The target was the glycosyl transferase family 28 C-terminal domain-containing protein from Tracheophyta.

Target sequence: MGSRERRTVFVTVGTTCFDALVKAVDSDEVKEALLQKGYTDLLIQMGRGTYMPSKVSGNPTLQVDYFTFSPSIADYIREASLIISHAAYFETLRLGKPLIVVVNEDLMDNHQSELAEELADRKHLLCARPQTLQETVRAMDLNNFQPYMPGDANQVVTLINRFLGFPVD

Starting minibinder sequence: SNLEAIERFLERNPDFRRKIRRVLDLIEEGDPRFMVLAEELFAEVFGLREKGLSVDARILLAAILSLRFEQAYRAKAAQ

Predicted complex (target, then binder):
Amino acid sequence: MGSRERRTVFVTVGTTCFDALVKAVDSDEVKEALLQKGYTDLLIQMGRGTYMPSKVSGNPTLQVDYFTFSPSIADYIREASLIISHAAYFETLRLGKPLIVVVNEDLMDNHQSELAEELADRKHLLCARPQTLQETVRAMDLNNFQPYMPGDANQVVTLINRFLGFPVD
Amino acid sequence: SNLEAIERFLERNPDFRRKIRRVLDLIEEGDPRFMVLAEELFAEVFGLREKGLSVDARILLAAILSLRFEQAYRAKAAQ
């Protein structure tokens, strides 16, 4: 018979340094919460961060890996079952993936907080802090997410090319 | 509509349009700095409430830019 279905959590800080998030997801309590929710793999894009996640899991049933940079993370998001990030709004929401936005306390950026709070109020994502991530994962109900449909972006990309004076095909 | 708001914003903000062009130029040059610059531009989009863009307009604009940059990257990578 086949093995257990792979369910990956993709954590991304893009190209930034957000060691508080990386430390939080690498903690035993968050990893245990993810296992309790049925996830099998944890992939961390740590960007410029200096905290090194453990590749040898403290919990032997969760497979952990990490990397620094990729020119495209769209495939990681597409393959993931859950996204945890300080940002990653567009591609995650467009693909209908569950998203936990974790506030980067070092940035003190109220625009990120405002956007995350409004999308969370609309049930398009969950908002957390590094300190509350465990509680958020344990309490989450992925059936409560409302899909976000930003419209036909391909049609709009063609219009942007014309508007900005780029060549059109 | 959100699209009309985006069109007005782009028309009125040539500095923003120049940033879009710079990301595309870096992609075409194969310069990996495009990743950092694109992320900075997305962060700028999410702050555009001050320019009158709704949440939905900001997400749509980010969607447009992300797809445009992905198309450019895939075209360059196919060379």

All structures and binding outcomes described here were computed, and none was measured.

The first mutant carried L67F, in helix 4 of the binder, and predicted binding was essentially unchanged. Leucine had rested against target R94, A153 and V157, whereas phenylalanine kept only V157. The aromatic ring appeared to be tolerated without adding anything, and the starting design remained the parent sequence.

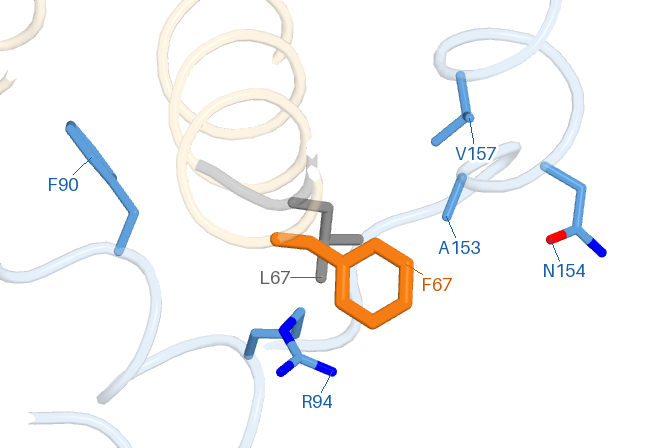
L67F with target F90, R94, A153, N154 and V157, showing the old side chain in gray, the new one in orange and target residues in blue. The close-ups each come from a single predicted structure, whose polar contacts are dashed; the discussion ignores those that don't recur across predictions.

With R68A, also in helix 4, predicted binding was weaker. Arginine had hydrogen-bonded to target N161, and alanine made no lasting contact. Binder E50 and L67 also lost contact with target H111 and A153, respectively. A new salt bridge from binder E7 to target R162 apparently did not cover these losses, so R68 was kept.

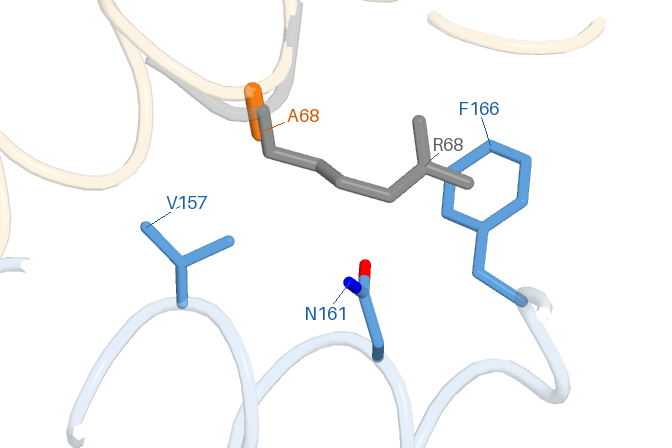
R68A with target V157, N161 and F166.

The helix 1 substitution L3F was expected to reduce affinity. Leucine had touched target V156, and phenylalanine extended this to Q155 and L159, while binder L67 slipped away from target A153. The contacts did not clearly explain the decline, but a wider footprint was evidently no guarantee of a better fit. L3 stayed.

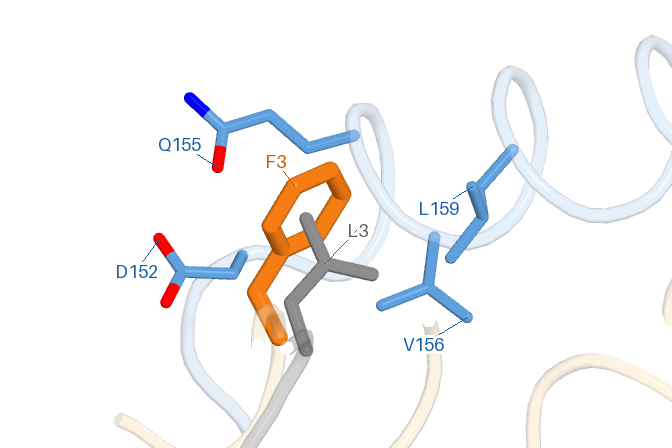
L3F beside target D152, Q155, V156 and L159.

R17S, in helix 2, left predicted binding about the same. The long arginine side chain had lain against target F163, whereas serine only grazed target L164. That arginine contact seemed dispensable, perhaps because binder L10 and E11 also covered F163. The parent sequence was retained.

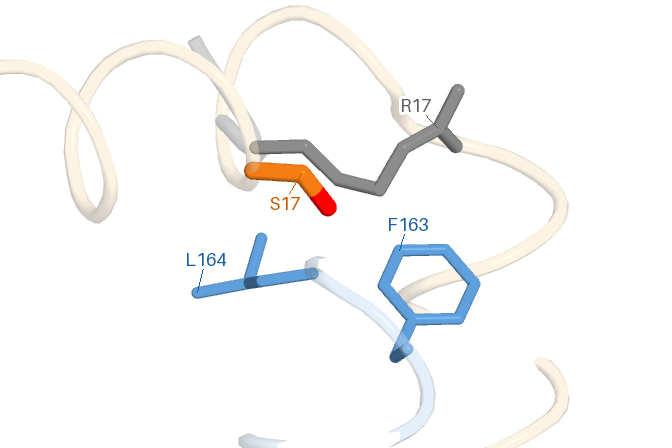
R17S with target F163 and L164.

The modelled interface deteriorated with D56G in helix 4. Aspartate had formed a salt bridge with target R122 and a hydrogen bond with target Y148; glycine made neither and scarcely reached Y148. Among other shifts, binder F46 lost target Y89. Removing a carboxylate with well-matched polar partners was the likely cost, and D56 was kept.

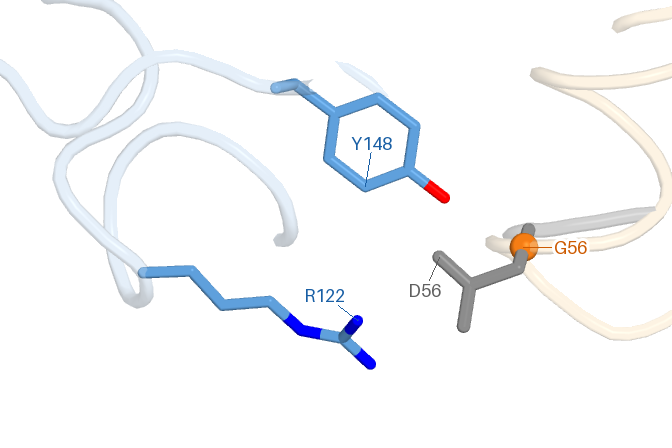
D56G near target R122 and Y148.

R58L, in helix 4, was expected to enhance affinity. It exchanged a salt bridge with target E114 for nonpolar contact with target F90. Binder V45 also came against F90, and binder R49 switched its salt bridge from target E114 to E118. A more hydrophobic setting for the F90 ring may have outweighed the lost charge pair. This mutant became the parent sequence.

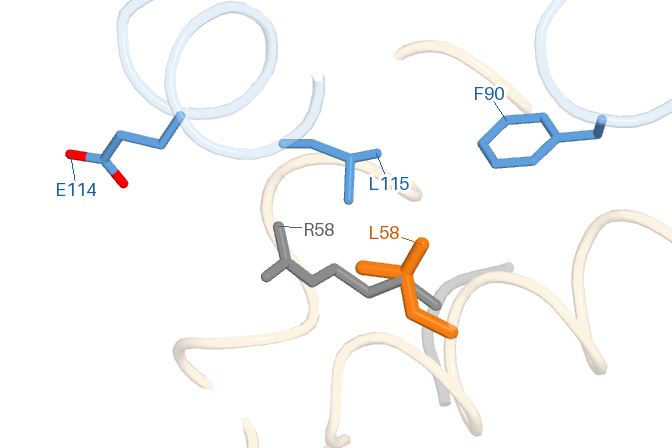
R58L with target F90, E114 and L115.

Predicted binding was much weaker with S66R in helix 4. Serine had hydrogen-bonded to target R94, while arginine lay against target E91 instead. Binder F42 and L58 lost target F90, and binder I59 lost target L93. A long, positive side chain beside R94 probably disturbed the neighbouring hydrophobic patch. The substitution was dropped.

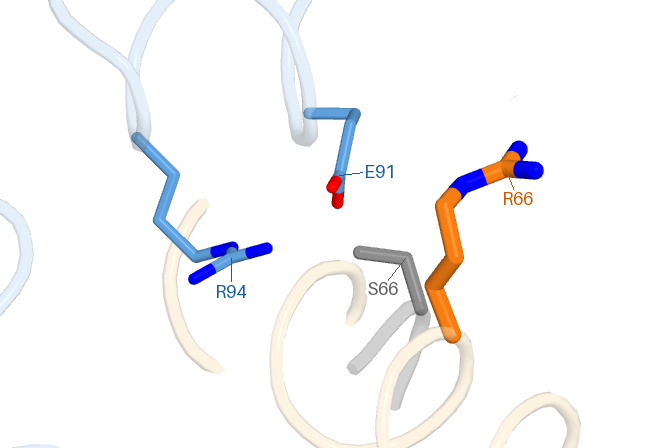
S66R beside target E91 and R94.

E70A, one turn further along helix 4, greatly reduced predicted binding. Glutamate had touched target A74 and formed salt bridges with target R78 and R94, despite lying near the target's acidic D75 and E91. Alanine had no stable partner, and the links from binder S66 to target R94 and binder R74 to target D75 also disappeared. E70 seemed to organize this polar network and was retained.

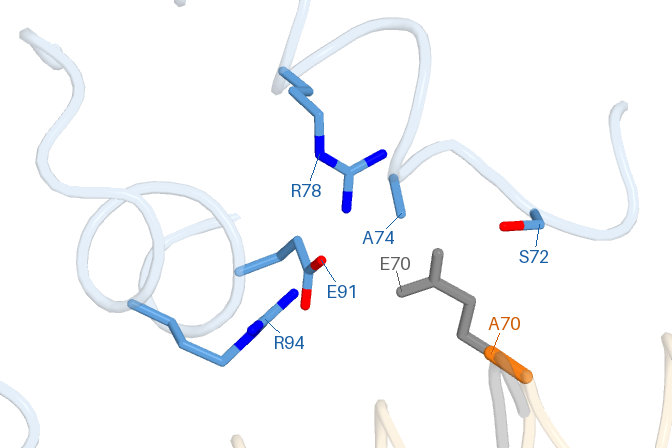
E70A with target S72, A74, R78, E91 and R94.

The mutant L67D, in helix 4, had weaker predicted binding. Aspartate turned leucine's packing against target R94 into a salt bridge, but binder V45 and L58 lost target F90, and binder I59 lost target L93. Since phenylalanine had been tolerated here, the position appeared to prefer a nonpolar side chain, possibly because partly burying a charge is costly. L67 stayed.

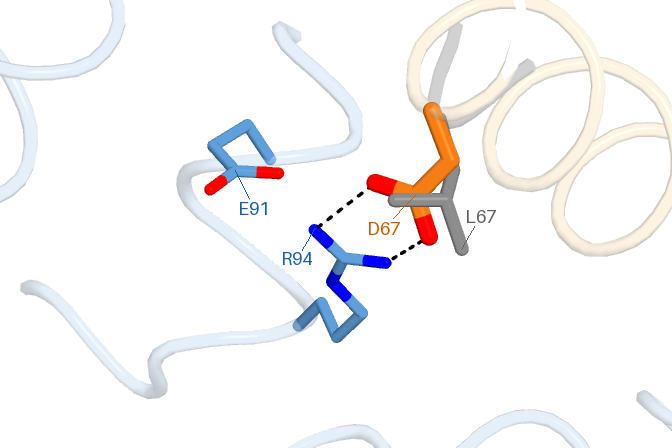
L67D near target E91 and R94.

With E39Q in helix 3, the modelled interface deteriorated sharply. Glutamine preserved the hydrogen bonds to the side chain and backbone of target T15 and lost only the contact with target G14, too little to explain so large an effect. A charged carboxylate may have suited this loop's hydrogen-bond donors better than a neutral amide did. E39 was kept.

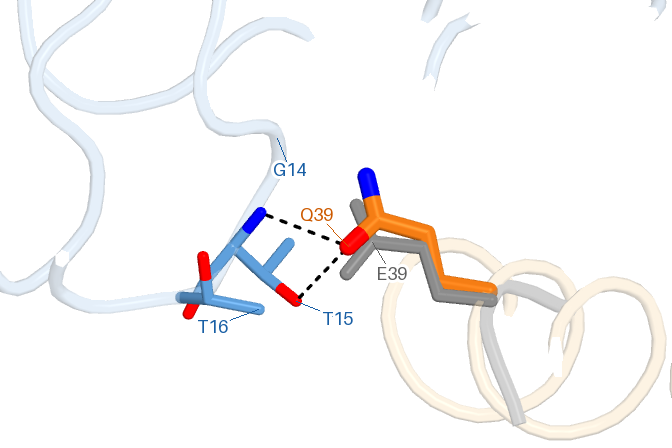
E39Q with target G14, T15 and T16.

V36E, also in helix 3, made no appreciable difference to predicted binding. Valine had leaned on target T15, whereas glutamate formed a salt bridge with target R48. The new charge pair seemed to be worth about as much as the packing it replaced, and the substitution was not carried forward.

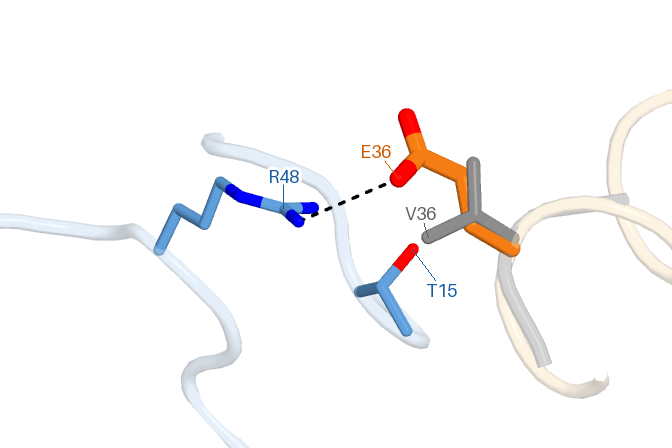
V36E beside target T15 and R48.

Predicted binding improved with A62G in helix 4. The alanine methyl group had sat against target F90, and glycine only brushed the ring. No new contact accounted for the gain, although removing the methyl may have let F90 settle more comfortably against the binder. A62G joined R58L in the parent sequence.

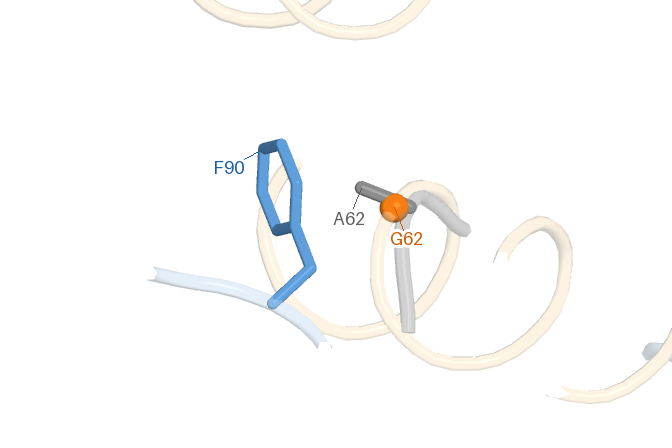
A62G with target F90.

For F46M, in helix 3, predicted binding was about unchanged. Methionine kept phenylalanine's contacts with target Y89, F90, Q112 and L115 but not with H111. Binder I59 lost target L115, while binder V55 gained target R122. A flexible hydrophobic chain apparently filled this site about as well as the ring, and F46 remained.

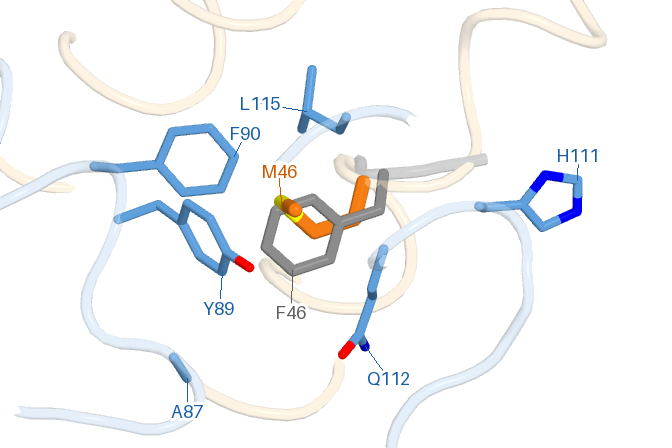
F46M among target A87, Y89, F90, H111, Q112 and L115.

L3R, in helix 1, was expected to leave affinity much as it was. Arginine touched target V156 as leucine had, though it brought a positive charge near target R162. Taken with L3F, this suggested that the position accommodated a flexible chain more readily than a rigid ring. The parent sequence kept leucine.

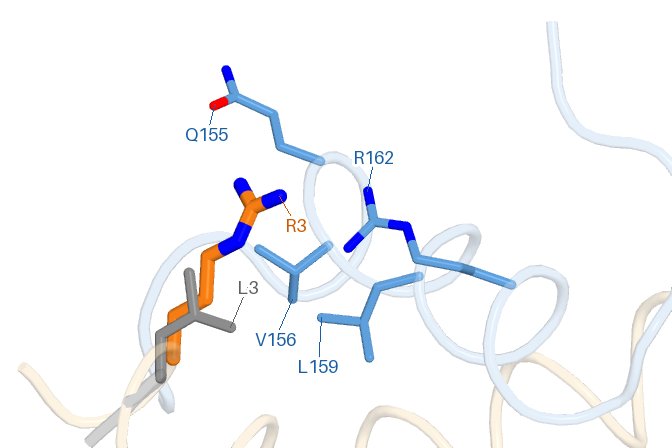
L3R with target Q155, V156, L159 and R162.

The modelled interface improved with I64G in helix 4. Isoleucine had been in contact with target A153, V156, V157 and I160, all of which glycine merely skimmed. Elsewhere, binder L3 gained target L159, binder R21 gained target L164, and binder D56 gained target P150. Removing the branched side chain may have allowed closer seating against this target helix, despite glycine's usual cost to helix stability. I64G was added to the parent sequence.

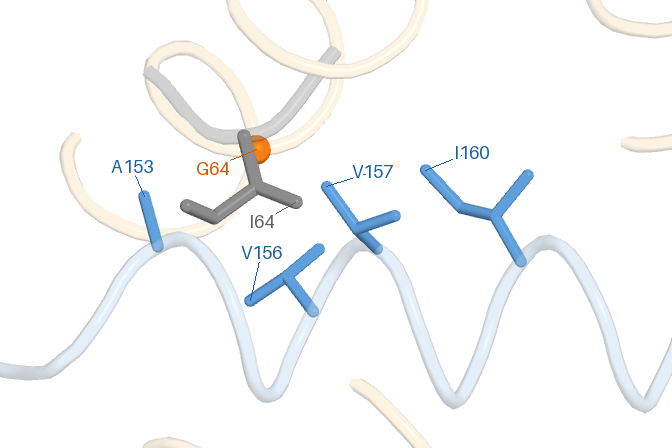
I64G facing target A153, V156, V157 and I160.

Predicted binding held steady with L60W in helix 4. Tryptophan retained leucine's contacts with target G151, D152 and V156, reached P150 and Q155, and hydrogen-bonded to the D152 backbone. Binder L3, however, lost target V156. The larger ring may have partly displaced its neighbour, offsetting its own gains, and it was not adopted.

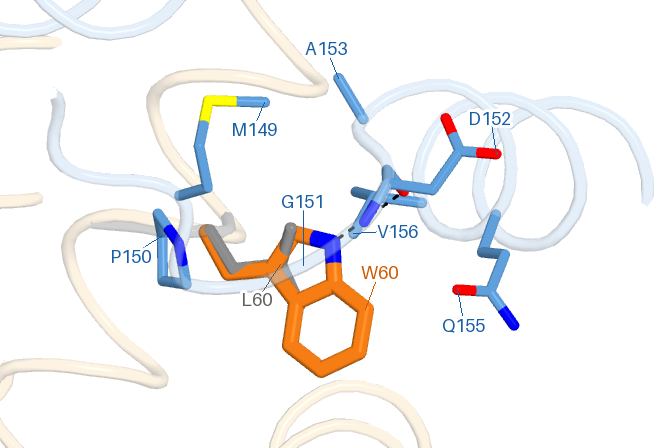
L60W with target M149 through A153, Q155 and V156.

The helix 4 mutant L58Y showed no clear change in predicted binding. In this parent sequence, leucine was only lightly in touch with target F90 and L115. Tyrosine engaged L115 more fully, but binder V55 lost that residue and binder F46 lost target H111. The earlier benefit of R58L may therefore have come more from removing arginine than from any particular leucine contact. L58 was kept.

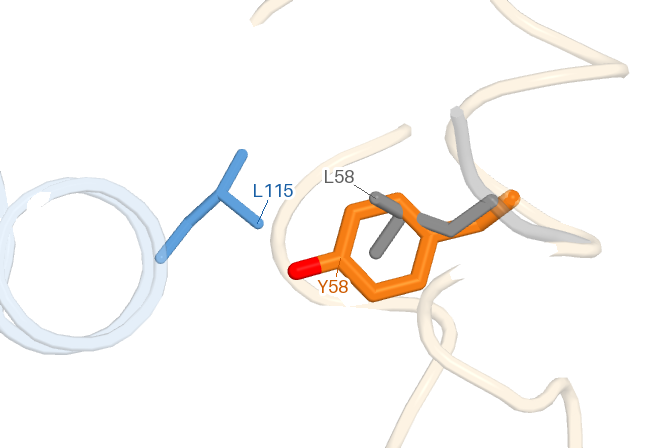
L58Y beside target L115.

With R17W in helix 2, predicted binding stayed about level. Tryptophan covered target L164 as well as F163, but binder R21 lost its hydrogen bond to the L164 backbone. Binder I6 and L10 also replaced L3 against target L159. As serine had been neutral too, side-chain size seemed to matter little here, and R17 remained.

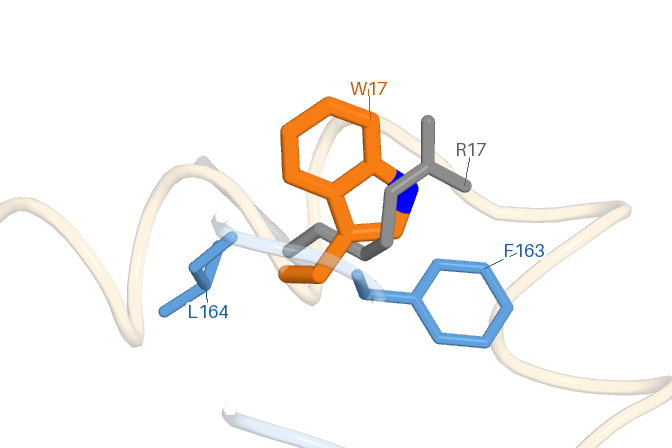
R17W with target F163 and L164.

The best design overall carried R58L, A62G and I64G. Its predicted binding was far stronger than that of the starting design, and its interface was modelled with confidence.

Final minibinder sequence: SNLEAIERFLERNPDFRRKIRRVLDLIEEGDPRFMVLAEELFAEVFGLREKGLSVDALILLGAGLSLRFEQAYRAKAAQ

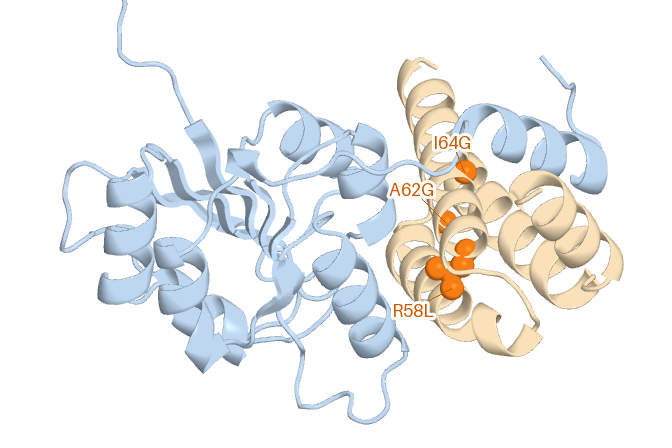
The final complex, with the target in pale blue, the binder in pale orange and the substitutions R58L, A62G and I64G as orange spheres.

The predictions favored a binder that kept a specific set of polar anchors. The most sensitive were binder E39 at the target's G14 and T15 loop, binder E70 between target R78 and R94, and the small hydrogen-bonding S66 beside target R94. Binder D56, paired with target R122 and Y148, and binder R68, reaching target N161, also appeared to carry the interface.

Around target F90 and L115, the predictions favored uncharged, largely hydrophobic side chains: phenylalanine or methionine at binder position 46, and leucine or tyrosine at 58. Leucine or phenylalanine suited position 67. Glycine was preferred at 62, facing target F90, and at 64, facing the target helix from A153 to I160, probably because both sites needed room. The changes to avoid were neutralizing E39, truncating D56, R68 or E70, and placing arginine at 58 or 66, aspartate at 67 or phenylalanine at 3. Extra bulk at binder positions 17 and 60, or a new salt bridge from 36, brought no predicted benefit.